# Side-chain replacements in a minibinder against Acidithiobacillus FliJ

The starting design was an 85-residue helical minibinder that lay along the helices of the flagellar protein FliJ from Acidithiobacillus. All structures and binding outcomes described here were predicted by computation, and none was measured.

Target sequence: MVRWTDPMSREETLLSLSRASQNHEQMLRQELARQQQFLADLGAKMQLLQNFLAQYRAECARLEGQGVEVTRALDMRRFIAQLEQAMQFHESSLQGHRRRTAALLEEWKRARGKEKALAKILQHLRDLQQHQERKQMQKEIEQWVARSAGRVHG

Starting binder: SREAENRRIAGIGRKLAEAVLSIYADSAREVRRLGPDPEAMERILRGSEGLIRAMEAAARHGLPEDEVEAIVRELRSIMDAVRRQ

The predicted pose of the binder on its target:
Amino acid sequence: MVRWTDPMSREETLLSLSRASQNHEQMLRQELARQQQFLADLGAKMQLLQNFLAQYRAECARLEGQGVEVTRALDMRRFIAQLEQAMQFHESSLQGHRRRTAALLEEWKRARGKEKALAKILQHLRDLQQHQERKQMQKEIEQWVARSAGRVHG
Amino acid sequence: SREAENRRIAGIGRKLAEAVLSIYADSAREVRRLGPDPEAMERILRGSEGLIRAMEAAARHGLPEDEVEAIVRELRSIMDAVRRQ
Repeated sequence: MVRWTDPMSREETLLSLSRASQNHEQMLRQELARQQQFLADLGAKMQLLQNFLAQYRAECARLEGQGVEVTRALDMRRFIAQLEQAMQFHESSLQGHRRRTAALLEEWKRARGKEKALAKILQHLRDLQQHQERKQMQKEIEQWVARSAGRVHG
Repeated sequence: SREAENRRIAGIGRKLAEAVLSIYADSAREVRRLGPDPEAMERILRGSEGLIRAMEAAARHGLPEDEVEAIVRELRSIMDAVRRQ
């Protein structure tokens, strides 16, 4: 059992927690980057679909204005309907990924805050240890000087 | 000419079909990574089947049969992978 009043045991415990926190933050960062890239890719595909669908509709309307067979007009309209359905699917998927990415961002912010807090606590503990070591060293130097001065005269 | 216009429209349609195929492939891959999601799986299956029907109709209007067959094959592969979930 680690005793919380022992500075060395407390530091070892905090170092272990800090490493776990860093690993968790890094895992979230990697997943967030992947989700952000996936969002960018989905957005680019949405733009591509919108552009091609507008182009396809314009060309189909031009052909229909020139007089096309009813069967061909129906087939073109059916194709457009399937593409519009795909676009609705893609919009729904994009919105779902936006929400997931936003939630993951909030998780990462909490993990980063925890990691930073642990790092501050560790630095404070090290600063206290360093201060006490300097204070003890100075006290030992002063005692040595006092003893050495007395021995030389005495 | 009307034949050149038909080929142009079919070319645009092919590019649209390939873009949708890419979206369904990405979505199927994401379902495999994140685990089963019945709503997403159903939408991928329904969308893929609808695009197959649209591609078969497009073949009637100048899209080469080998290009239609290739896209349909990929869509069926996506559907099979989703069903195995």

The binder's first helix supplied most of the interface. Its Ile9, Ile12 and Leu16 gathered around target Tyr56, while its Ile23 and Tyr24 rested on target Phe89. The second helix ran from target Phe89 toward Asp75. Each variant was made from the best design so far, called the parent, and compared with it.

1. Replacing Leu34 with Ala, at the end of the first helix, left predicted binding unchanged. Both side chains only grazed target Arg100, so there was little to lose by shortening this one.

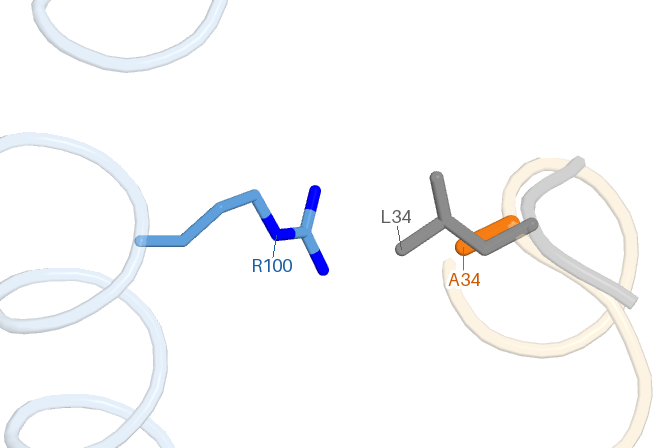
Leu34 to Ala beside target Arg100, with the old side chain gray, the new one orange and target residues blue. Each close-up shows one of several predicted models, with close polar atoms joined by dashes; the text follows the consensus of the predictions, so the two can differ.

2. Lys15 to Tyr, in the first helix, was predicted to be tolerated. The ring kept lysine's contact with target Phe52 and also reached Leu48. Packing elsewhere shifted too, but the added hydrophobic contact brought no clear benefit, and the parent was kept.

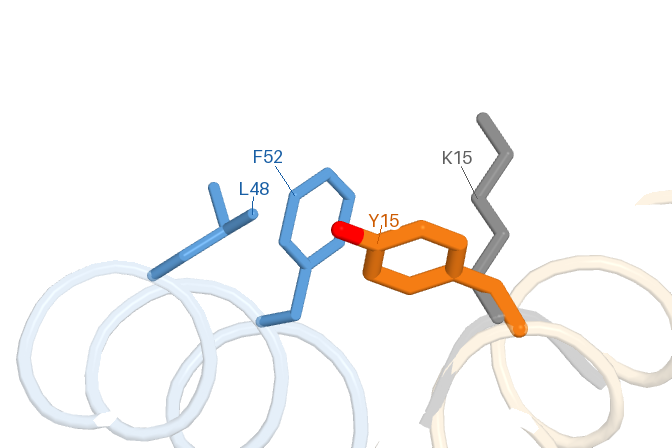
Lys15 to Tyr with target Leu48 and Phe52.

3. Tyr24 to Phe, also in the first helix, made no appreciable difference to predicted binding. Without its hydroxyl, the ring lay against target Ala86 instead of Phe89. The hydroxyl therefore appeared dispensable.

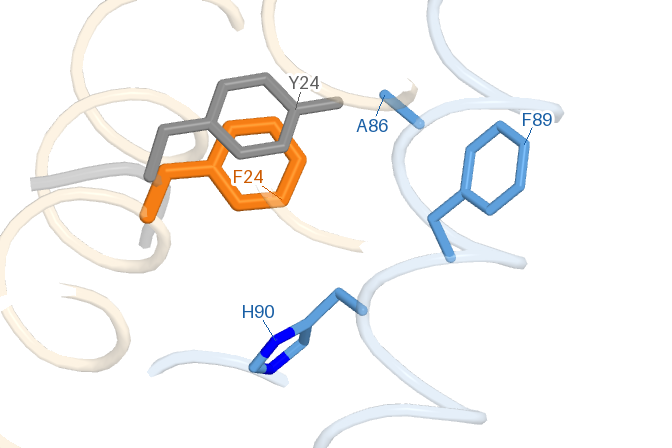
Tyr24 to Phe near target Ala86, Phe89 and His90.

4. His61 to Asp, in the second helix, was predicted to diminish binding. Histidine had touched target Arg72 and hydrogen-bonded to Asp75. Aspartate lost both interactions and set its negative charge against target Asp75, probably adding repulsion.

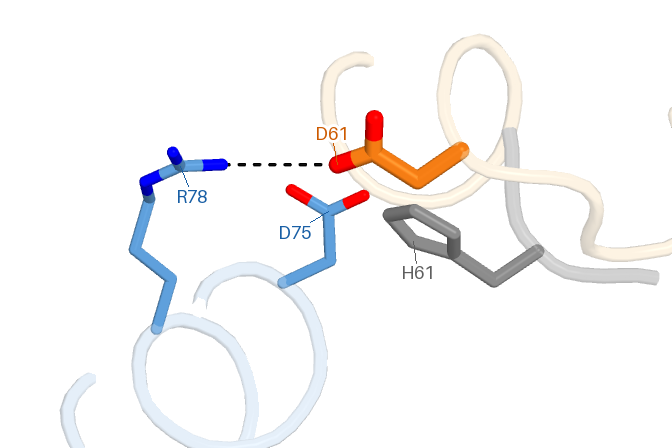
His61 to Asp with target Asp75 and Arg78, the old binder superimposed on the new pose.

5. With Ile12 changed to Thr in the first helix, the design was about as likely to bind, by the model. Threonine still rested on target Gln55 and Tyr56 and added hydrogen bonds to Gln55 and Glu59. Binder Arg8 lost its salt bridge to that glutamate, so the polar gains and losses may have cancelled.

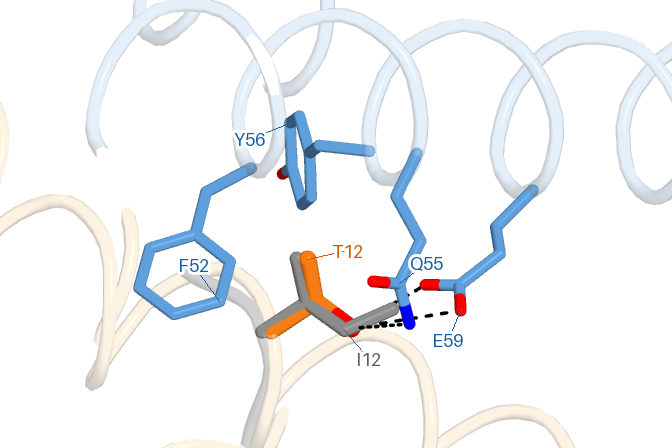
Ile12 to Thr among target Phe52, Gln55, Tyr56 and Glu59.

6. Asn6 to Arg, early in the first helix, reduced predicted binding. The neutral amide had hydrogen-bonded to target Arg72. Arginine lay against the same residue without that bond, and bringing positive charges together was the likely penalty.

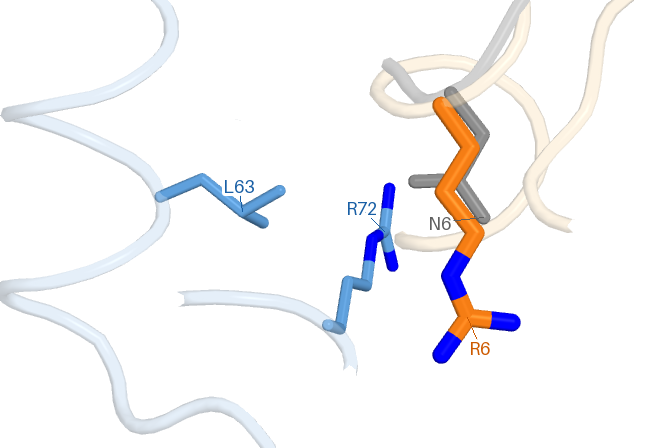
Asn6 to Arg beside target Leu63 and Arg72.

7. Asp26 to Val, in the first helix, was predicted to be damaging. Valine kept the contact with target Phe38 but replaced a salt bridge to Lys45 with nonpolar packing. Either the lost pairing or the branched hydrophobic group beside the lysine could have been responsible.

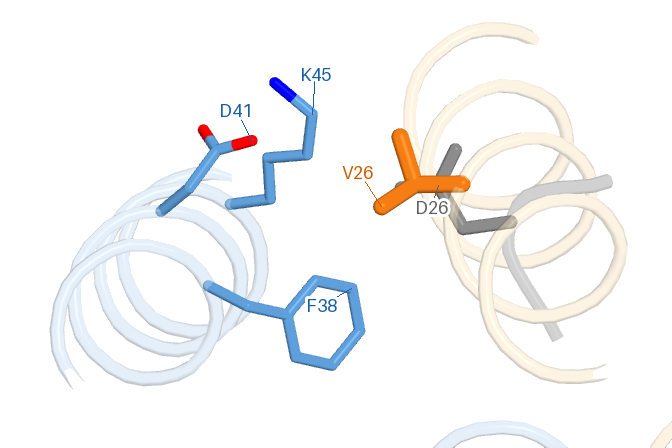
Asp26 to Val with target Phe38, Asp41 and Lys45.

8. Predicted binding held steady when His61 was changed to Trp. Like histidine, the indole touched target Arg72 and hydrogen-bonded to Asp75, and it also reached Thr71. Set beside the aspartate result, this suggested that a ring able to donate a hydrogen bond suited the site, while extra size added little.

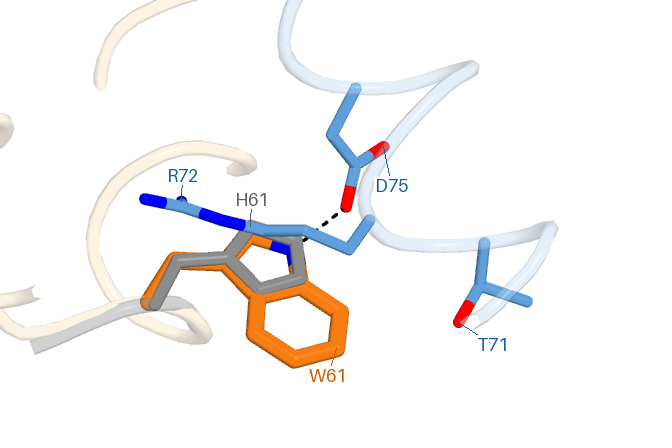
His61 to Trp near target Thr71, Arg72 and Asp75.

9. Tyr24 to Leu was predicted to boost binding, and this variant became the parent. Leucine settled against target His90, whereas tyrosine had leaned on Phe89. Elsewhere, binder Arg53 gained a hydrogen bond to target Gln82, and binder Asp26 left target Phe38. Since phenylalanine had been neutral, the benefit plausibly came from a smaller aliphatic shape fitting better between the helices.

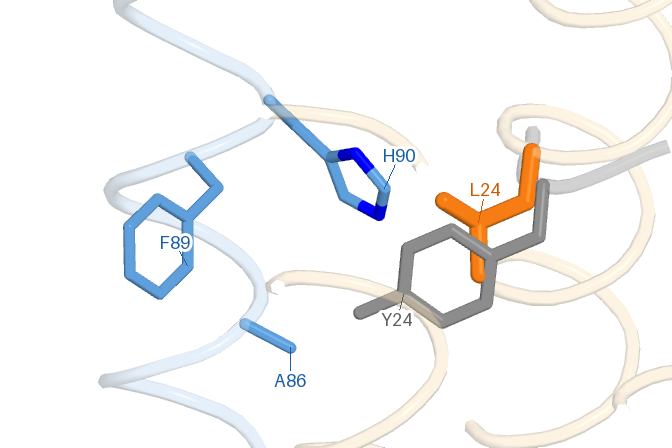
Tyr24 to Leu near target Ala86, Phe89 and His90.

10. Gly50 to Ala, in the second helix, improved predicted binding and was carried forward with Leu24. Glycine had scarcely reached target Gln82 and Ala86, but the new methyl group sat against Gln85 and Ala86. Binder Arg53 gained a hydrogen bond to target Gln85, while binder Ala54 lost contact with target Gln82. Alanine may have both filled a small gap and steadied the helix.

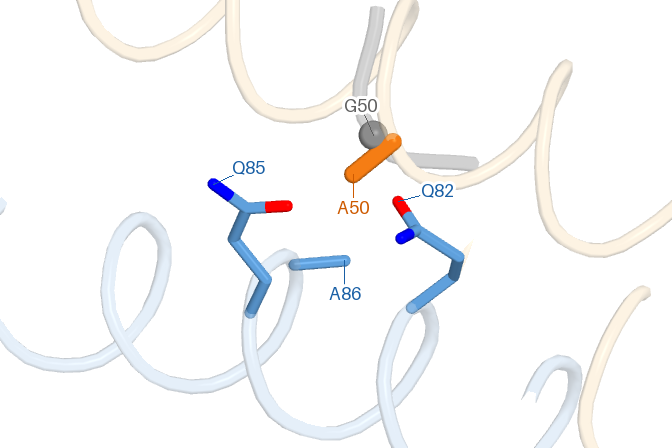
Gly50 to Ala with target Gln82, Gln85 and Ala86.

11. Asp26 to Ala was predicted to be tolerated, leaving the parent in place. The salt bridge to target Lys45 disappeared and alanine only brushed Phe38, while binder Ala19 picked up target Leu49. The bridge thus seemed dispensable in this parent, pointing to valine's hydrophobic bulk or poorer helix preference as the earlier problem.

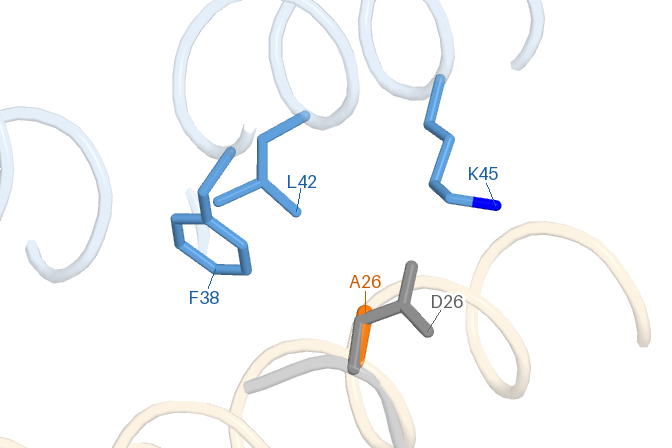
Asp26 to Ala with target Phe38, Leu42 and Lys45.

12. Glu30 to Ile, late in the first helix, made predicted binding far weaker. Isoleucine retained glutamate's contacts with target Phe38 and His97 and added Leu42. However, binder Ile23 lost target Leu42 and Met46, and binder Val20 lost target His90. The branched side chain may have gained local contact by unseating more central packing.

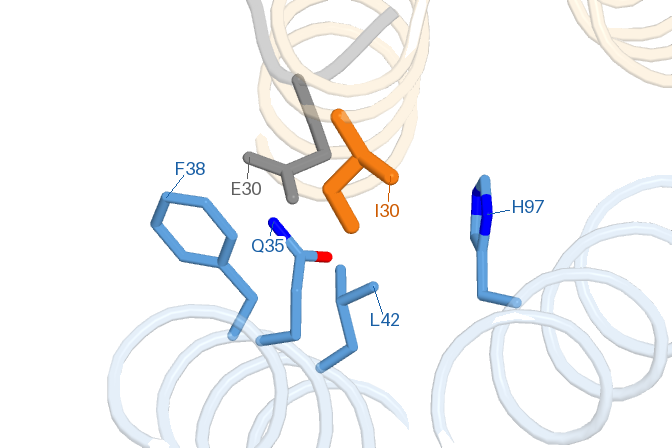
Glu30 to Ile among target Gln35, Phe38, Leu42 and His97.

13. Leu34 to Arg left predicted binding essentially unchanged. In this parent, leucine rested on target Arg100. Arginine did too, and hydrogen-bonded to target His97, which lost its contact with binder Glu30. That loss and the neighbouring positive charges may have offset the new bond.

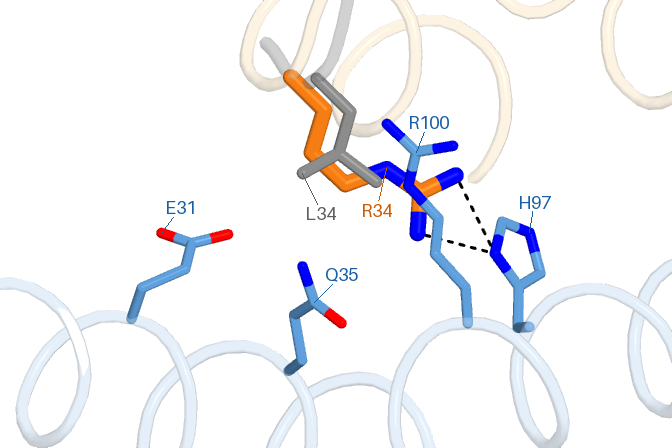
Leu34 to Arg with target Glu31, Gln35, His97 and Arg100.

14. Changing Ile23 to Lys, in the first helix, made the design much less likely to bind, by the model. Isoleucine had nestled among target Leu42, Lys45, Met46 and His90. Lysine gave up Leu42 and Met46 for Leu49, and contacts shifted as far away as binder Glu5. A charged group was probably costly in this largely hydrophobic patch.

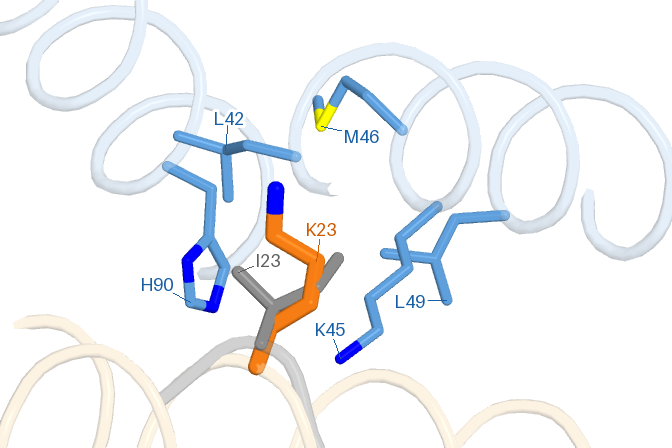
Ile23 to Lys among target Leu42, Lys45, Met46, Leu49 and His90.

15. Arg2 to Glu, at the start of the first helix, was predicted to be neutral. In the parent, arginine only skimmed target Leu63, Gln66 and Gly67, and glutamate made no consistent contact. The position seemed too peripheral for charge reversal to matter.

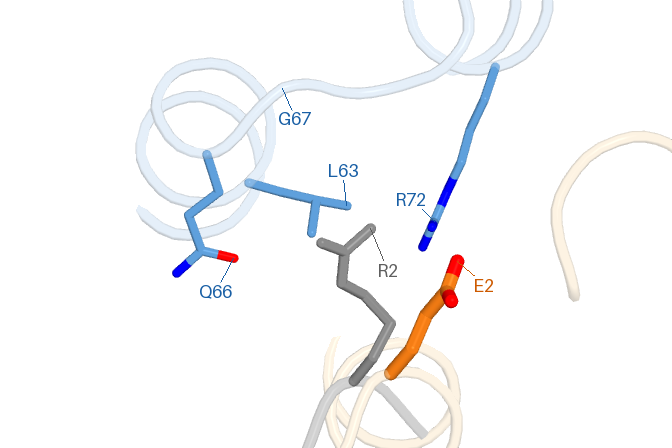
Arg2 to Glu with target Leu63, Gln66, Gly67 and Arg72.

16. Predicted binding stayed about level after Arg60 was changed to Lys in the second helix. Lysine remained against target Asp75 without the salt bridge, but also avoided arginine's close approach to target Arg78. Lost attraction and relieved repulsion may have balanced.

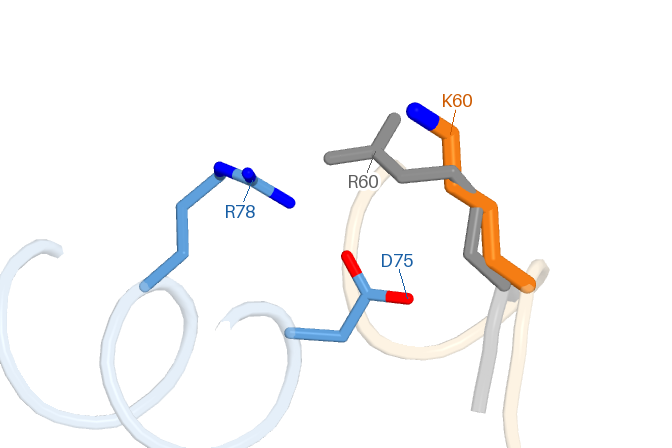
Arg60 to Lys beside target Asp75 and Arg78.

17. Asp26 to Phe was predicted to be severely damaging. In place of the salt bridge to target Lys45, the ring spread over Phe38, Asp41, Leu42 and Lys45. Meanwhile binder Val20, Glu30 and Leu34 lost target His90, His97 and Arg100, respectively. Together with valine and alanine, this suggested that hydrophobic bulk here cost more than losing the charge.

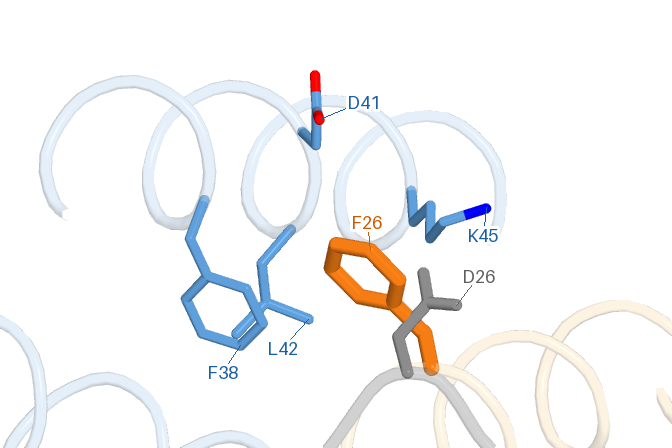
Asp26 to Phe with target Phe38, Asp41, Leu42 and Lys45.

The best design overall was variant 10, carrying Tyr24 to Leu and Gly50 to Ala. Its predicted binding was far stronger than that of the start, and its interface was modelled with confidence.

Final binder: SREAENRRIAGIGRKLAEAVLSILADSAREVRRLGPDPEAMERILRGSEALIRAMEAAARHGLPEDEVEAIVRELRSIMDAVRRQ

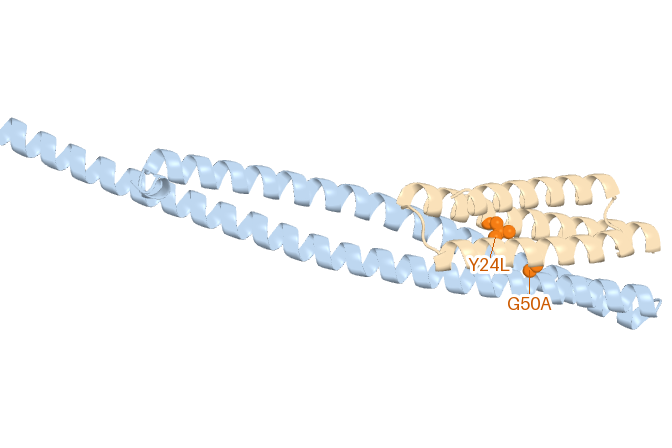
The final complex, with the target pale blue, the binder pale orange and the side chains that differ from the start as orange spheres.

The predictions favored a hydrophobic stripe along the binder's first helix, with nonpolar Ile23 against target Leu42 and Met46, and leucine rather than an aromatic ring at position 24. Binder Ile9, Leu16 and Val20 continued the stripe but were never varied, and position 12 also accepted threonine. On the second helix, alanine was preferred to glycine at position 50, while the untested Ala54, Ala57 and Ala58 covered target Phe79.

Around that core, the predictions favored a neutral hydrogen-bonding residue at binder position 6, aspartate or alanine at 26, glutamate over isoleucine at 30, and a hydrogen-bond-donating ring at 61. Positions 2, 15, 34 and 60 tolerated the replacements tried. The changes to avoid were a charge at 23, larger hydrophobic groups at 26 or 30, and like charges at 6 and 61 facing target Arg72 and Asp75. Extra local contact did not improve predicted binding when it came at the expense of the central packing.